# Side-chain preferences of a minibinder against BgtE-20090

A loop histidine of BgtE-20090, a protein from the powdery mildew fungus Blumeria graminis, lies against two helices of the 77-residue minibinder examined here. All structures and outcomes below are computed, and none has been checked by experiment.

Target sequence: MKFNKVSSAIFAASIFGIIVAEQRYECDDVTFSMDYILRTANAVKTYPFHSVNHYPRKYVRASQGRGRENYIEFPLLPSEDIWRGEAFDHYLLMSPQFDTFNVYSYLKNHYECDIKYD

Starting binder sequence: SVDLDNLSPNEAEAVDKALDHLNDVLKGAKYRKKSVRSIKKSIKEGDFSPEVRAFLRQLLRRVKTAKVSAGGSSASQ

Predicted starting complex, target first:
């Protein structure tokens, strides 16, 4: 017995509403929203390498380990503004496909920030 | 201008190290002496194209004169 097609639509909307995948990156008492990471990555997609005060650039830091030789580095700011040449304490490392993101701290010998979920 | 996408591995490393020195000095004047010495040594000893050598000299000038961010420095006015 069908009571109402509207009930199926409500269930679908509820399922979508439950899927909250927003993650954030934390280190050095700073938090970077996933929105900021995605805004930064989208901007970087439009930048020729080195065109914004020598960034974006390919990975060359030995401290980040192997397997990321083709990853793209771009600095981050705690203000969540797109970096334009300021001193920075954090940077974004992006896969060439722009589908994997890691945040690193420049401080304390370059270490990876924690991934947290809301 | 320098074509940073076509650097040799040694040229790319030198440019990247100089950029790290610039960021260090922007964070704290205490890094300036070491950073200046490192970049000068790279320019003197490196087998780099004239364009890259000139670019490293430009970065060296920035490192010598860079001012520390007011928000990140307690050292000077």
């Amino acid at each position: 017995m069908k009571f109402n097609k509207v009930s199926s639509a409500i269930f679908a909307a509820s399922i979508f509403g439950i899927i909250v995948a927003e993650q954030r990156y934390e280190c050095d008492d700073v938090t970077f929203s996933m929105d900021y990471i995605l805004r930064t990555a989208n901007a970087v997609k439009t930048y020729p390498f080195h065109s914004v005060n020598h960034y974006p650039r390919k990975y060359v830091r030995a401290s980040q380990g192997r397997g990321r030789e083709n990853y793209i580095e771009f600095p981050l700011l705690p203000s969540e503004d797109i970096w334009r040449g300021e001193a920075f304490d954090h940077y974004l490392l992006m896969s060439p496909q722009f589908d994997t993101f890691n945040v690193y701290s420049y401080l304390k010998n370059h270490y990876e920030c924690d991934i947290k979920y809301d | 201008s320098v074509d940073l996408d076509n650097l040799s591995p040694n040229e790319a490393e030198a440019v990247d190290k100089a950029l790290d020195h610039l960021n260090d000095v922007l964070k704290g004047a205490k890094y300036r002496k070491k950073s200046v010495r490192s970049i000068k040594k790279s320019i003197k000893e490196g087998d780099f194209s004239p364009e890259v050598r000139a670019f490293l000299r430009q970065l060296l000038r920035r490192v010598k004169t860079a001012k520390v961010s007011a928000g990140g420095s307690s050292a000077s006015q």

That histidine, His54, meets binder Leu19 in helix 1 and Phe55 and Leu59 in helix 3. Helix 1 also runs past target Arg57, Val60, Arg61 and Tyr106 to the loop bearing Ala87, Phe88 and Asp89, while the binder's N-terminal loop reaches target His50. Each trial makes one change to the baseline, the best design so far.

## The far end of helix 1 and the His54 site

In the first trial, Lys27→Leu in helix 1, predicted binding is weaker. The lysine forms a salt bridge with target Asp89 and a hydrogen bond to the Phe88 backbone. A leucine side chain can make neither, but the model gives no reliable placement for this variant, so its contacts are unknown.

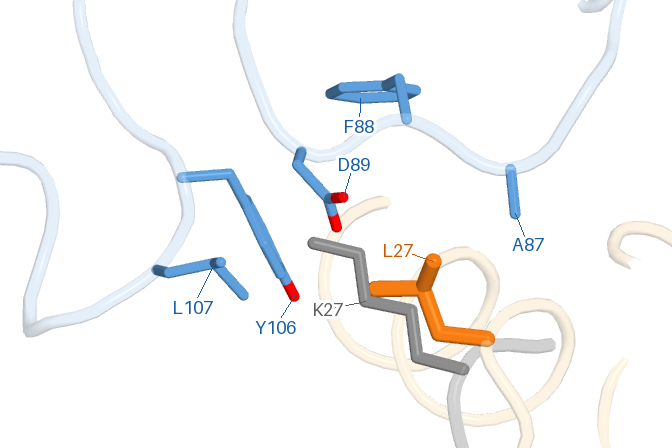
Lys27→Leu, with the old side chain in gray, the new one in orange and target residues, including Phe88 and Asp89, in blue. Each close-up shows one of several predicted models, with close polar atoms joined by dashes; only those that persist from model to model count as bonds in the text.

Arg62→Glu in helix 3 ranks far higher and becomes the baseline. The arginine only grazes target Asn53 and His54, whereas the glutamate hydrogen-bonds to His54. A carboxylate is a good acceptor for an imidazole NH, and its charge probably suits a target loop that also carries Arg57 and Lys58.

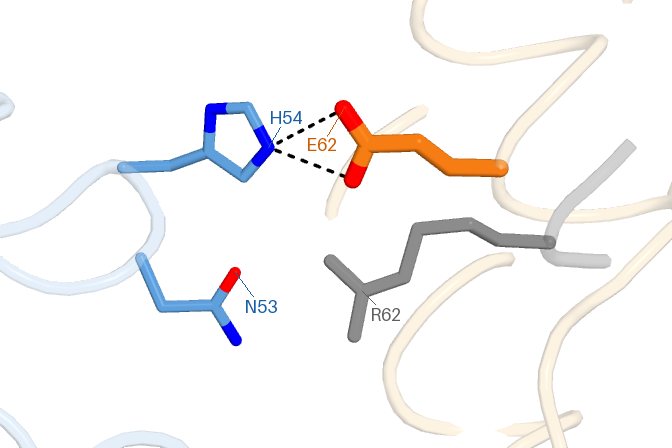
Arg62→Glu beside target Asn53 and His54.

With Glu62→Ser, predicted binding is much weaker. Serine still hydrogen-bonds to target His54 and rests against it, which suggests that the glutamate's charge or reach matters beyond the bond itself. Elsewhere, binder Phe55 shifts from target His54 to His50, and binder Asp5 trades packing against target Lys58 for a salt bridge with it.

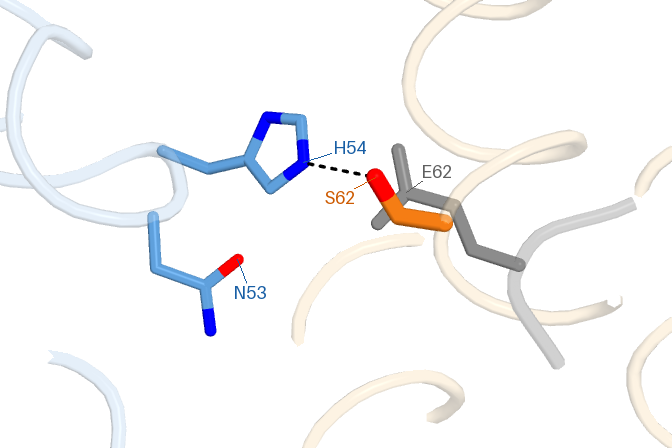
Glu62→Ser with target Asn53 and His54.

## Target Tyr106 and the loop from Gly85 to Asp89

Asp24→Val in helix 1 is predicted to destabilize the complex. The aspartate hydrogen-bonds to target Tyr106, while valine finds no lasting partner, and binder Asp20 loses a hydrogen bond to target His110. The loss of these polar contacts is the likely cost.

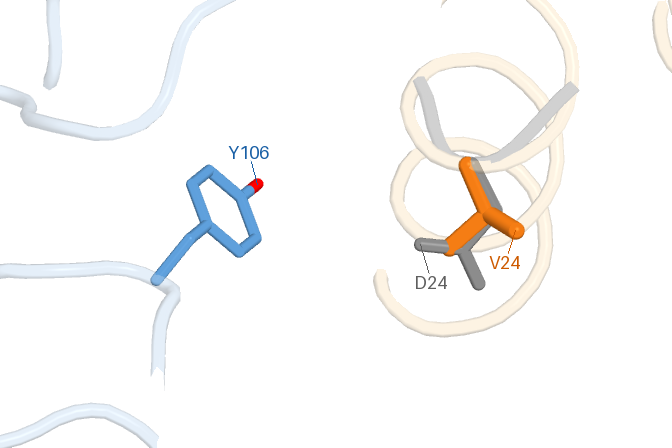
Asp24→Val near target Tyr106.

Lys27→Trp ranks lower than the baseline. Tryptophan keeps the hydrogen bond to the target's Phe88 backbone and lies across Ala87, Phe88 and Asp89, but the salt bridge is gone, and binder Asn23 loses contact with target Tyr106. Together with the leucine result, this suggests that positive charge serves better here than hydrophobic surface.

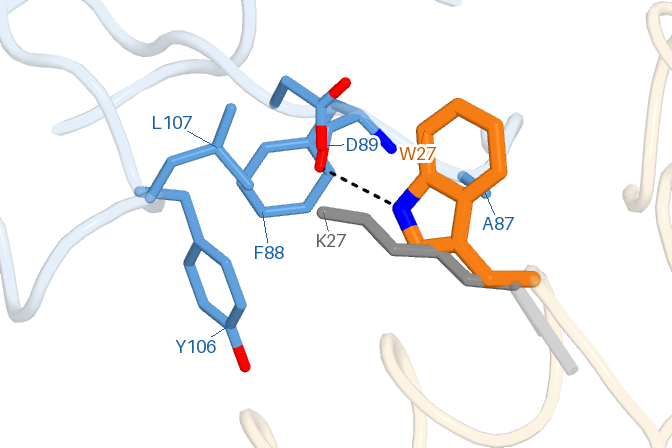
Lys27→Trp with target Ala87, Phe88, Asp89 and Tyr106.

Leu26→Lys, also in helix 1, is predicted to stabilize the complex and is carried forward. Lysine preserves the leucine's contact with target Ala87 and adds a hydrogen bond to the Gly85 backbone. It appears to suit this loop by combining a hydrocarbon stem with an amine that can reach a carbonyl. Binder Glu62 also settles against target His54.

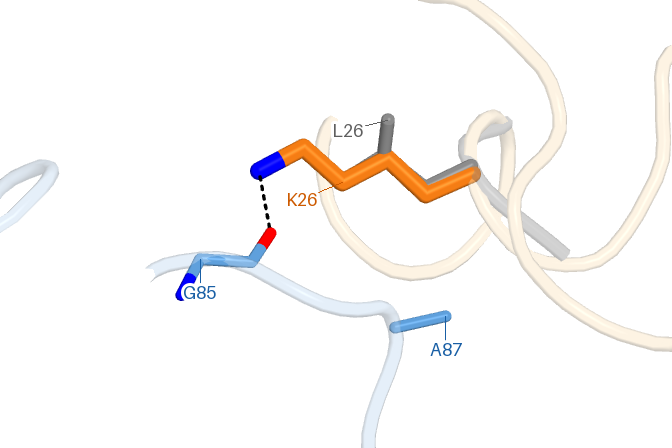
Leu26→Lys beside target Gly85 and Ala87.

## The binder's N-terminus and the surroundings of target His54

Val2→Ala leaves predicted binding essentially unchanged, and the baseline keeps valine. Neither side chain holds a contact with the target from this position in the N-terminal loop. Binder Asp24 gains packing against target Tyr106, without evident benefit.

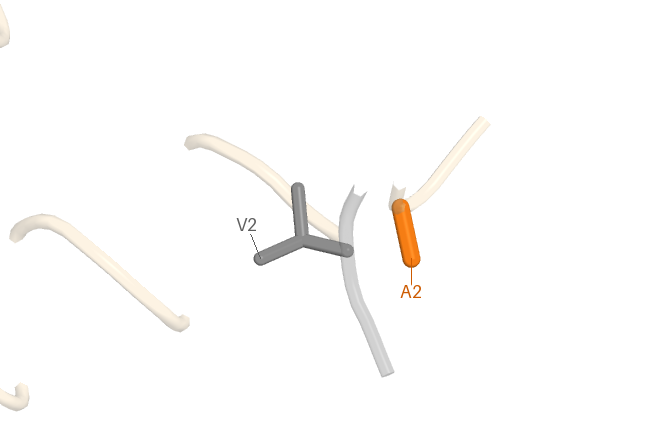
Val2→Ala, with no target residue near enough to be drawn.

By the model, Leu19→Gln in helix 1 makes the design less likely to bind. Glutamine touches target His54 and Arg57, as leucine does, and adds a hydrogen bond to Arg57, which also gains a salt bridge from binder Asp20. However, binder Asp5 loses its hydrogen bond to target His50, and binder Asp16 its packing against target Arg61. A nonpolar side chain may fit better here, since an amide must shed water to enter the interface.

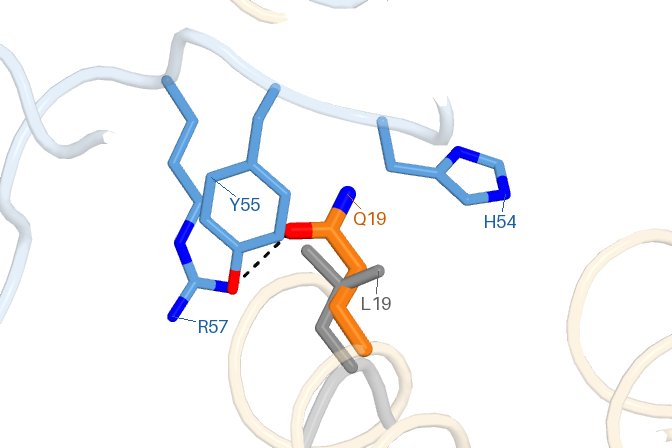
Leu19→Gln with target His54, Tyr55 and Arg57.

Glu62→Gly is predicted to destabilize the complex greatly. Both the hydrogen bond and the packing with target His54 disappear, as does the bond from binder Asp5 to target His50. Glycine may also loosen helix 3, but the missing carboxylate is what it shares with arginine and serine at this position.

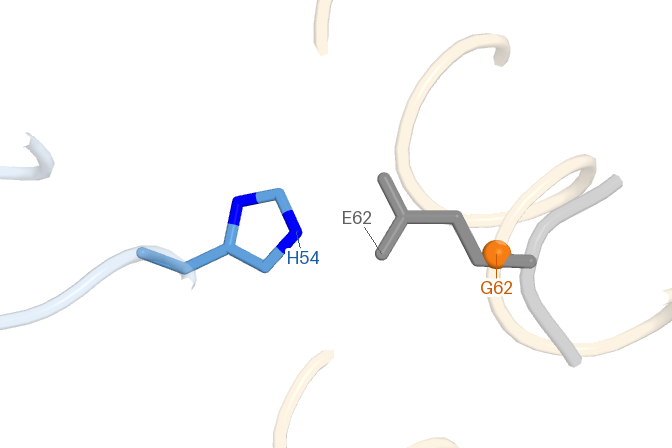
Glu62→Gly near target His54.

The neighboring change in helix 3, Phe55→Met, ranks lower. Both side chains lie against target His54, and the only contact lost is the hydrogen bond from binder Asp5 to target His50. A rigid aromatic ring may support the imidazole better than a flexible thioether, though the contacts do not establish this.

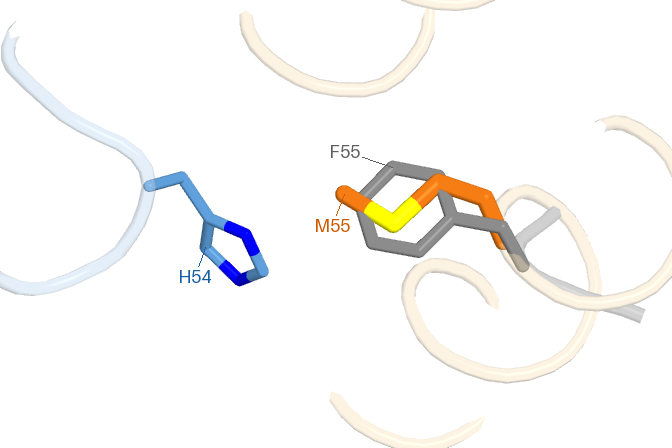
Phe55→Met beside target His54.

## The target surface from Phe49 to Arg61

Predicted binding is weaker with Asp16→Tyr in helix 1. The aspartate forms salt bridges with target Arg57 and Arg61 and touches Val60, whereas tyrosine simply leans on Arg57 and Tyr59. Binder Ala12 also parts from target Val60. Pairing with the arginines seems to outweigh any repulsion between the aspartate and nearby target Glu73.

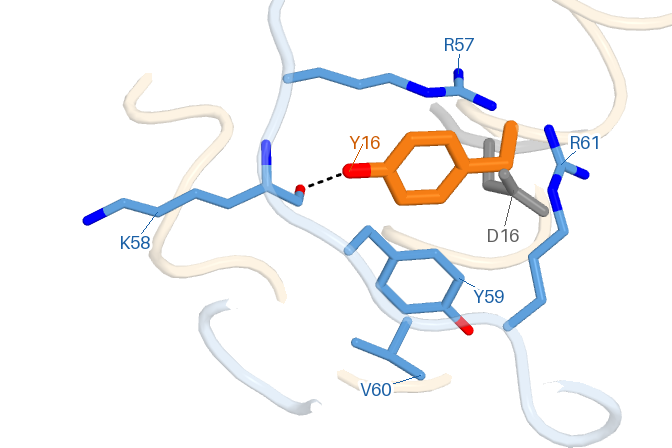
Asp16→Tyr among target Arg57, Tyr59, Val60 and Arg61.

Asp5→Tyr in the N-terminal loop ranks far lower. The aspartate hydrogen-bonds to target His50 and rests against Lys58. Tyrosine gives up the His50 bond, contacts target Phe49 and Lys58, and gains a backbone hydrogen bond with Lys58. These new contacts apparently cannot replace a small acidic partner for the histidine.

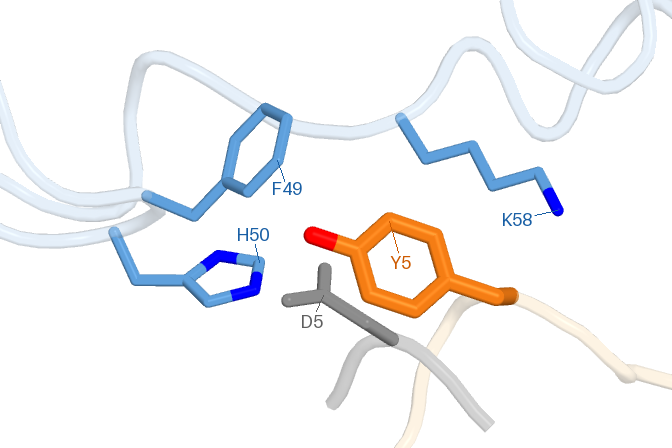
Asp5→Tyr with target Phe49, His50 and Lys58.

Ala12→Leu, early in helix 1, is predicted to destabilize the complex. Either residue touches target Val60, so the larger one gains no new partner, and binder Asp5 loses its bond to target His50. The added bulk may push this end of the binder out of position.

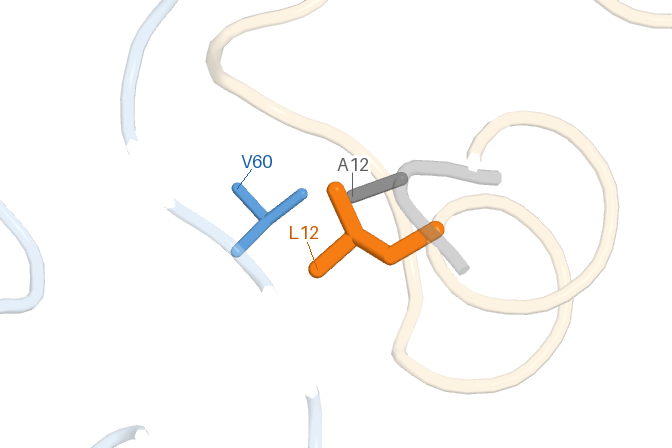
Ala12→Leu beside target Val60.

Leu19→Asp leaves the design far less likely to bind, by the model. Aspartate stays against target Arg57 and forms a salt bridge with it, but loses the leucine's contact with His54. The bond from binder Asp5 to target His50 also goes. Both polar replacements thus fall short of leucine, suggesting that nonpolar cover for His54 is worth more than another bond to Arg57.

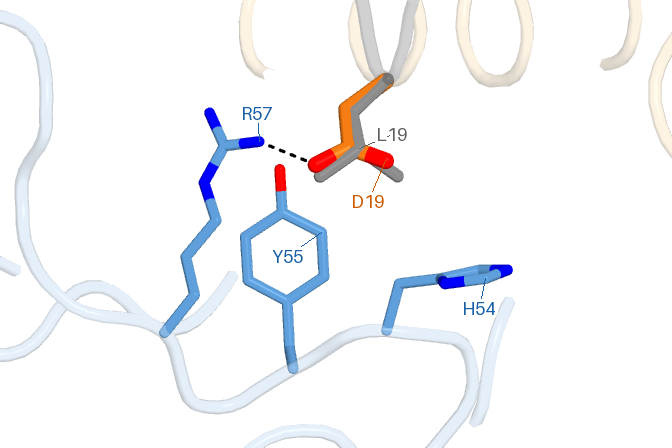
Leu19→Asp with target His54, Tyr55 and Arg57.

With Asp5→Val, predicted binding is weaker. Valine cannot hydrogen-bond to target His50 through its side chain and only brushes Lys58. Loss of that bond is common to valine and tyrosine, and the tyrosine's bulk may account for its larger penalty.

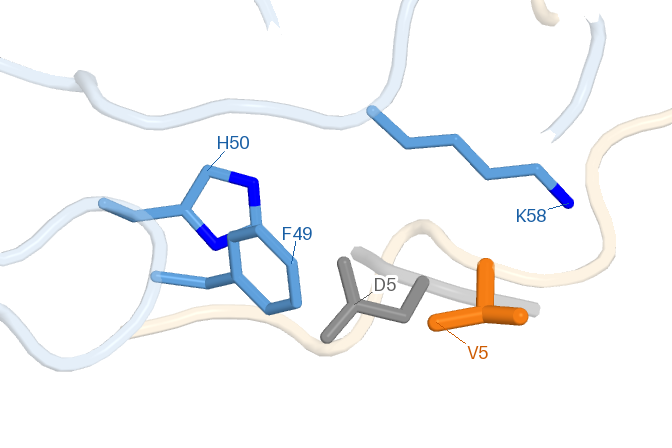
Asp5→Val near target Phe49, His50 and Lys58.

## Target Tyr106 and the binder's terminal loops

Asp20→Leu in helix 1 gives stronger predicted binding and joins the baseline. Leucine retains the packing against target Tyr106 but gives up a backbone hydrogen bond with it and a salt bridge with Arg61. Binder Asp16 also loses packing against target Arg61, and binder Lys27 its bond to the target's Phe88 backbone. These losses do not explain the gain; possibly a nonpolar side chain is easier to bury against the tyrosine ring.

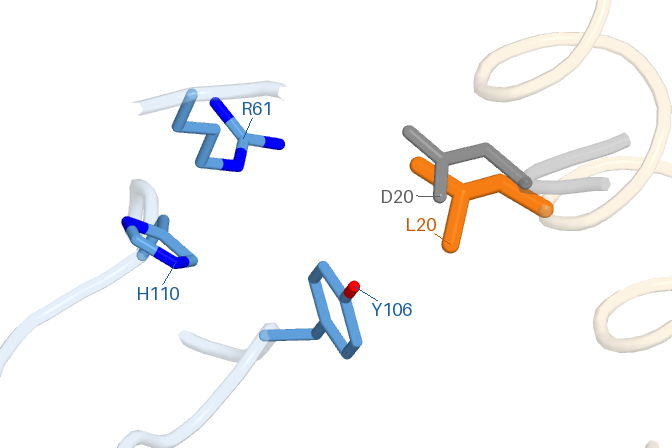
Asp20→Leu with target Arg61, Tyr106 and His110.

Ser73→Leu in the C-terminal loop ranks about level with the baseline and is not kept. Serine has no persistent contact with the target, while leucine reaches Ala87 and Phe88. The cost of ordering a flexible tail may cancel what that packing offers.

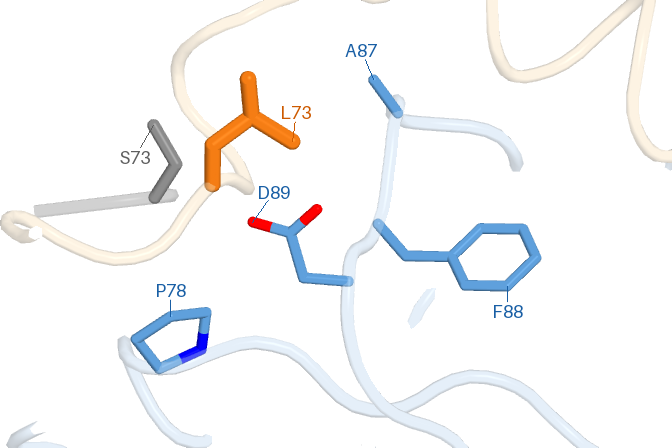
Ser73→Leu near target Pro78, Ala87, Phe88 and Asp89.

Leu4→Ser in the N-terminal loop ranks lower. Leucine sits against target His50, whereas serine only skims Lys58 and Val60. Binder Ser1 moves onto His50, and binder Asp5 exchanges its hydrogen bond to that histidine for a salt bridge with target Lys58. The leucine probably helps hold the loop where Asp5 can reach His50.

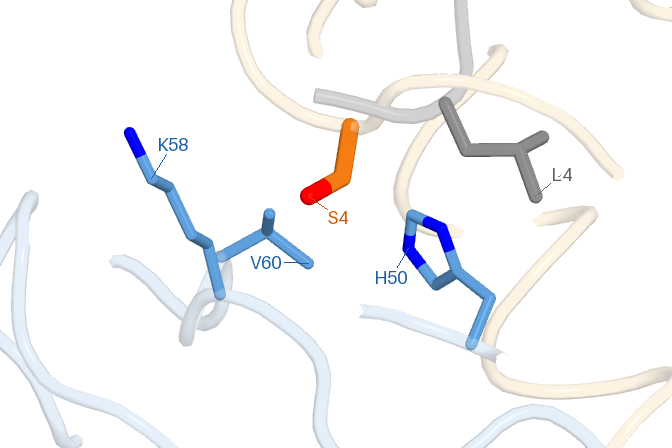
Leu4→Ser with target His50, Lys58 and Val60.

## The whole interface

The best design carries Asp20→Leu, Leu26→Lys and Arg62→Glu. It ranks far higher than the start, and its interface is predicted with confidence.

Final binder sequence: SVDLDNLSPNEAEAVDKALLHLNDVKKGAKYRKKSVRSIKKSIKEGDFSPEVRAFLRQLLREVKTAKVSAGGSSASQ

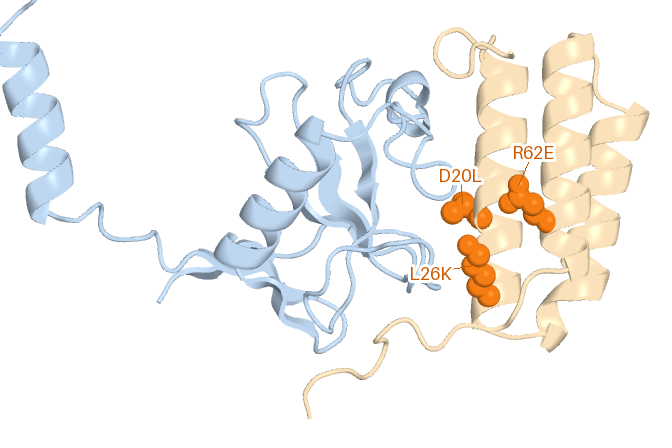
The final complex, with the target in pale blue, the binder in pale orange and the side chains that differ from the start as orange spheres.

The predictions favor a binder that offers target His54 and His50 both an acidic partner and nonpolar cover. Binder Glu62, Leu19 and Phe55 do this for His54, and Asp5 and Leu4 for His50. Along helix 1, they favor a small residue at position 12, aspartate at 16 facing target Arg57, leucine at 20 against target Tyr106, and aspartate over valine at 24. Lysines at 26 and 27 suit the target's Gly85 backbone and Asp89, respectively.

The largest predicted penalties come from removing the glutamate at 62, placing aspartate at 19 or placing tyrosine at 5. Hydrophobic or aromatic replacements for charged residues also rank lower at 16, 24 and 27, with position 20 the exception, while the changes tried at 2 and 73 make little difference.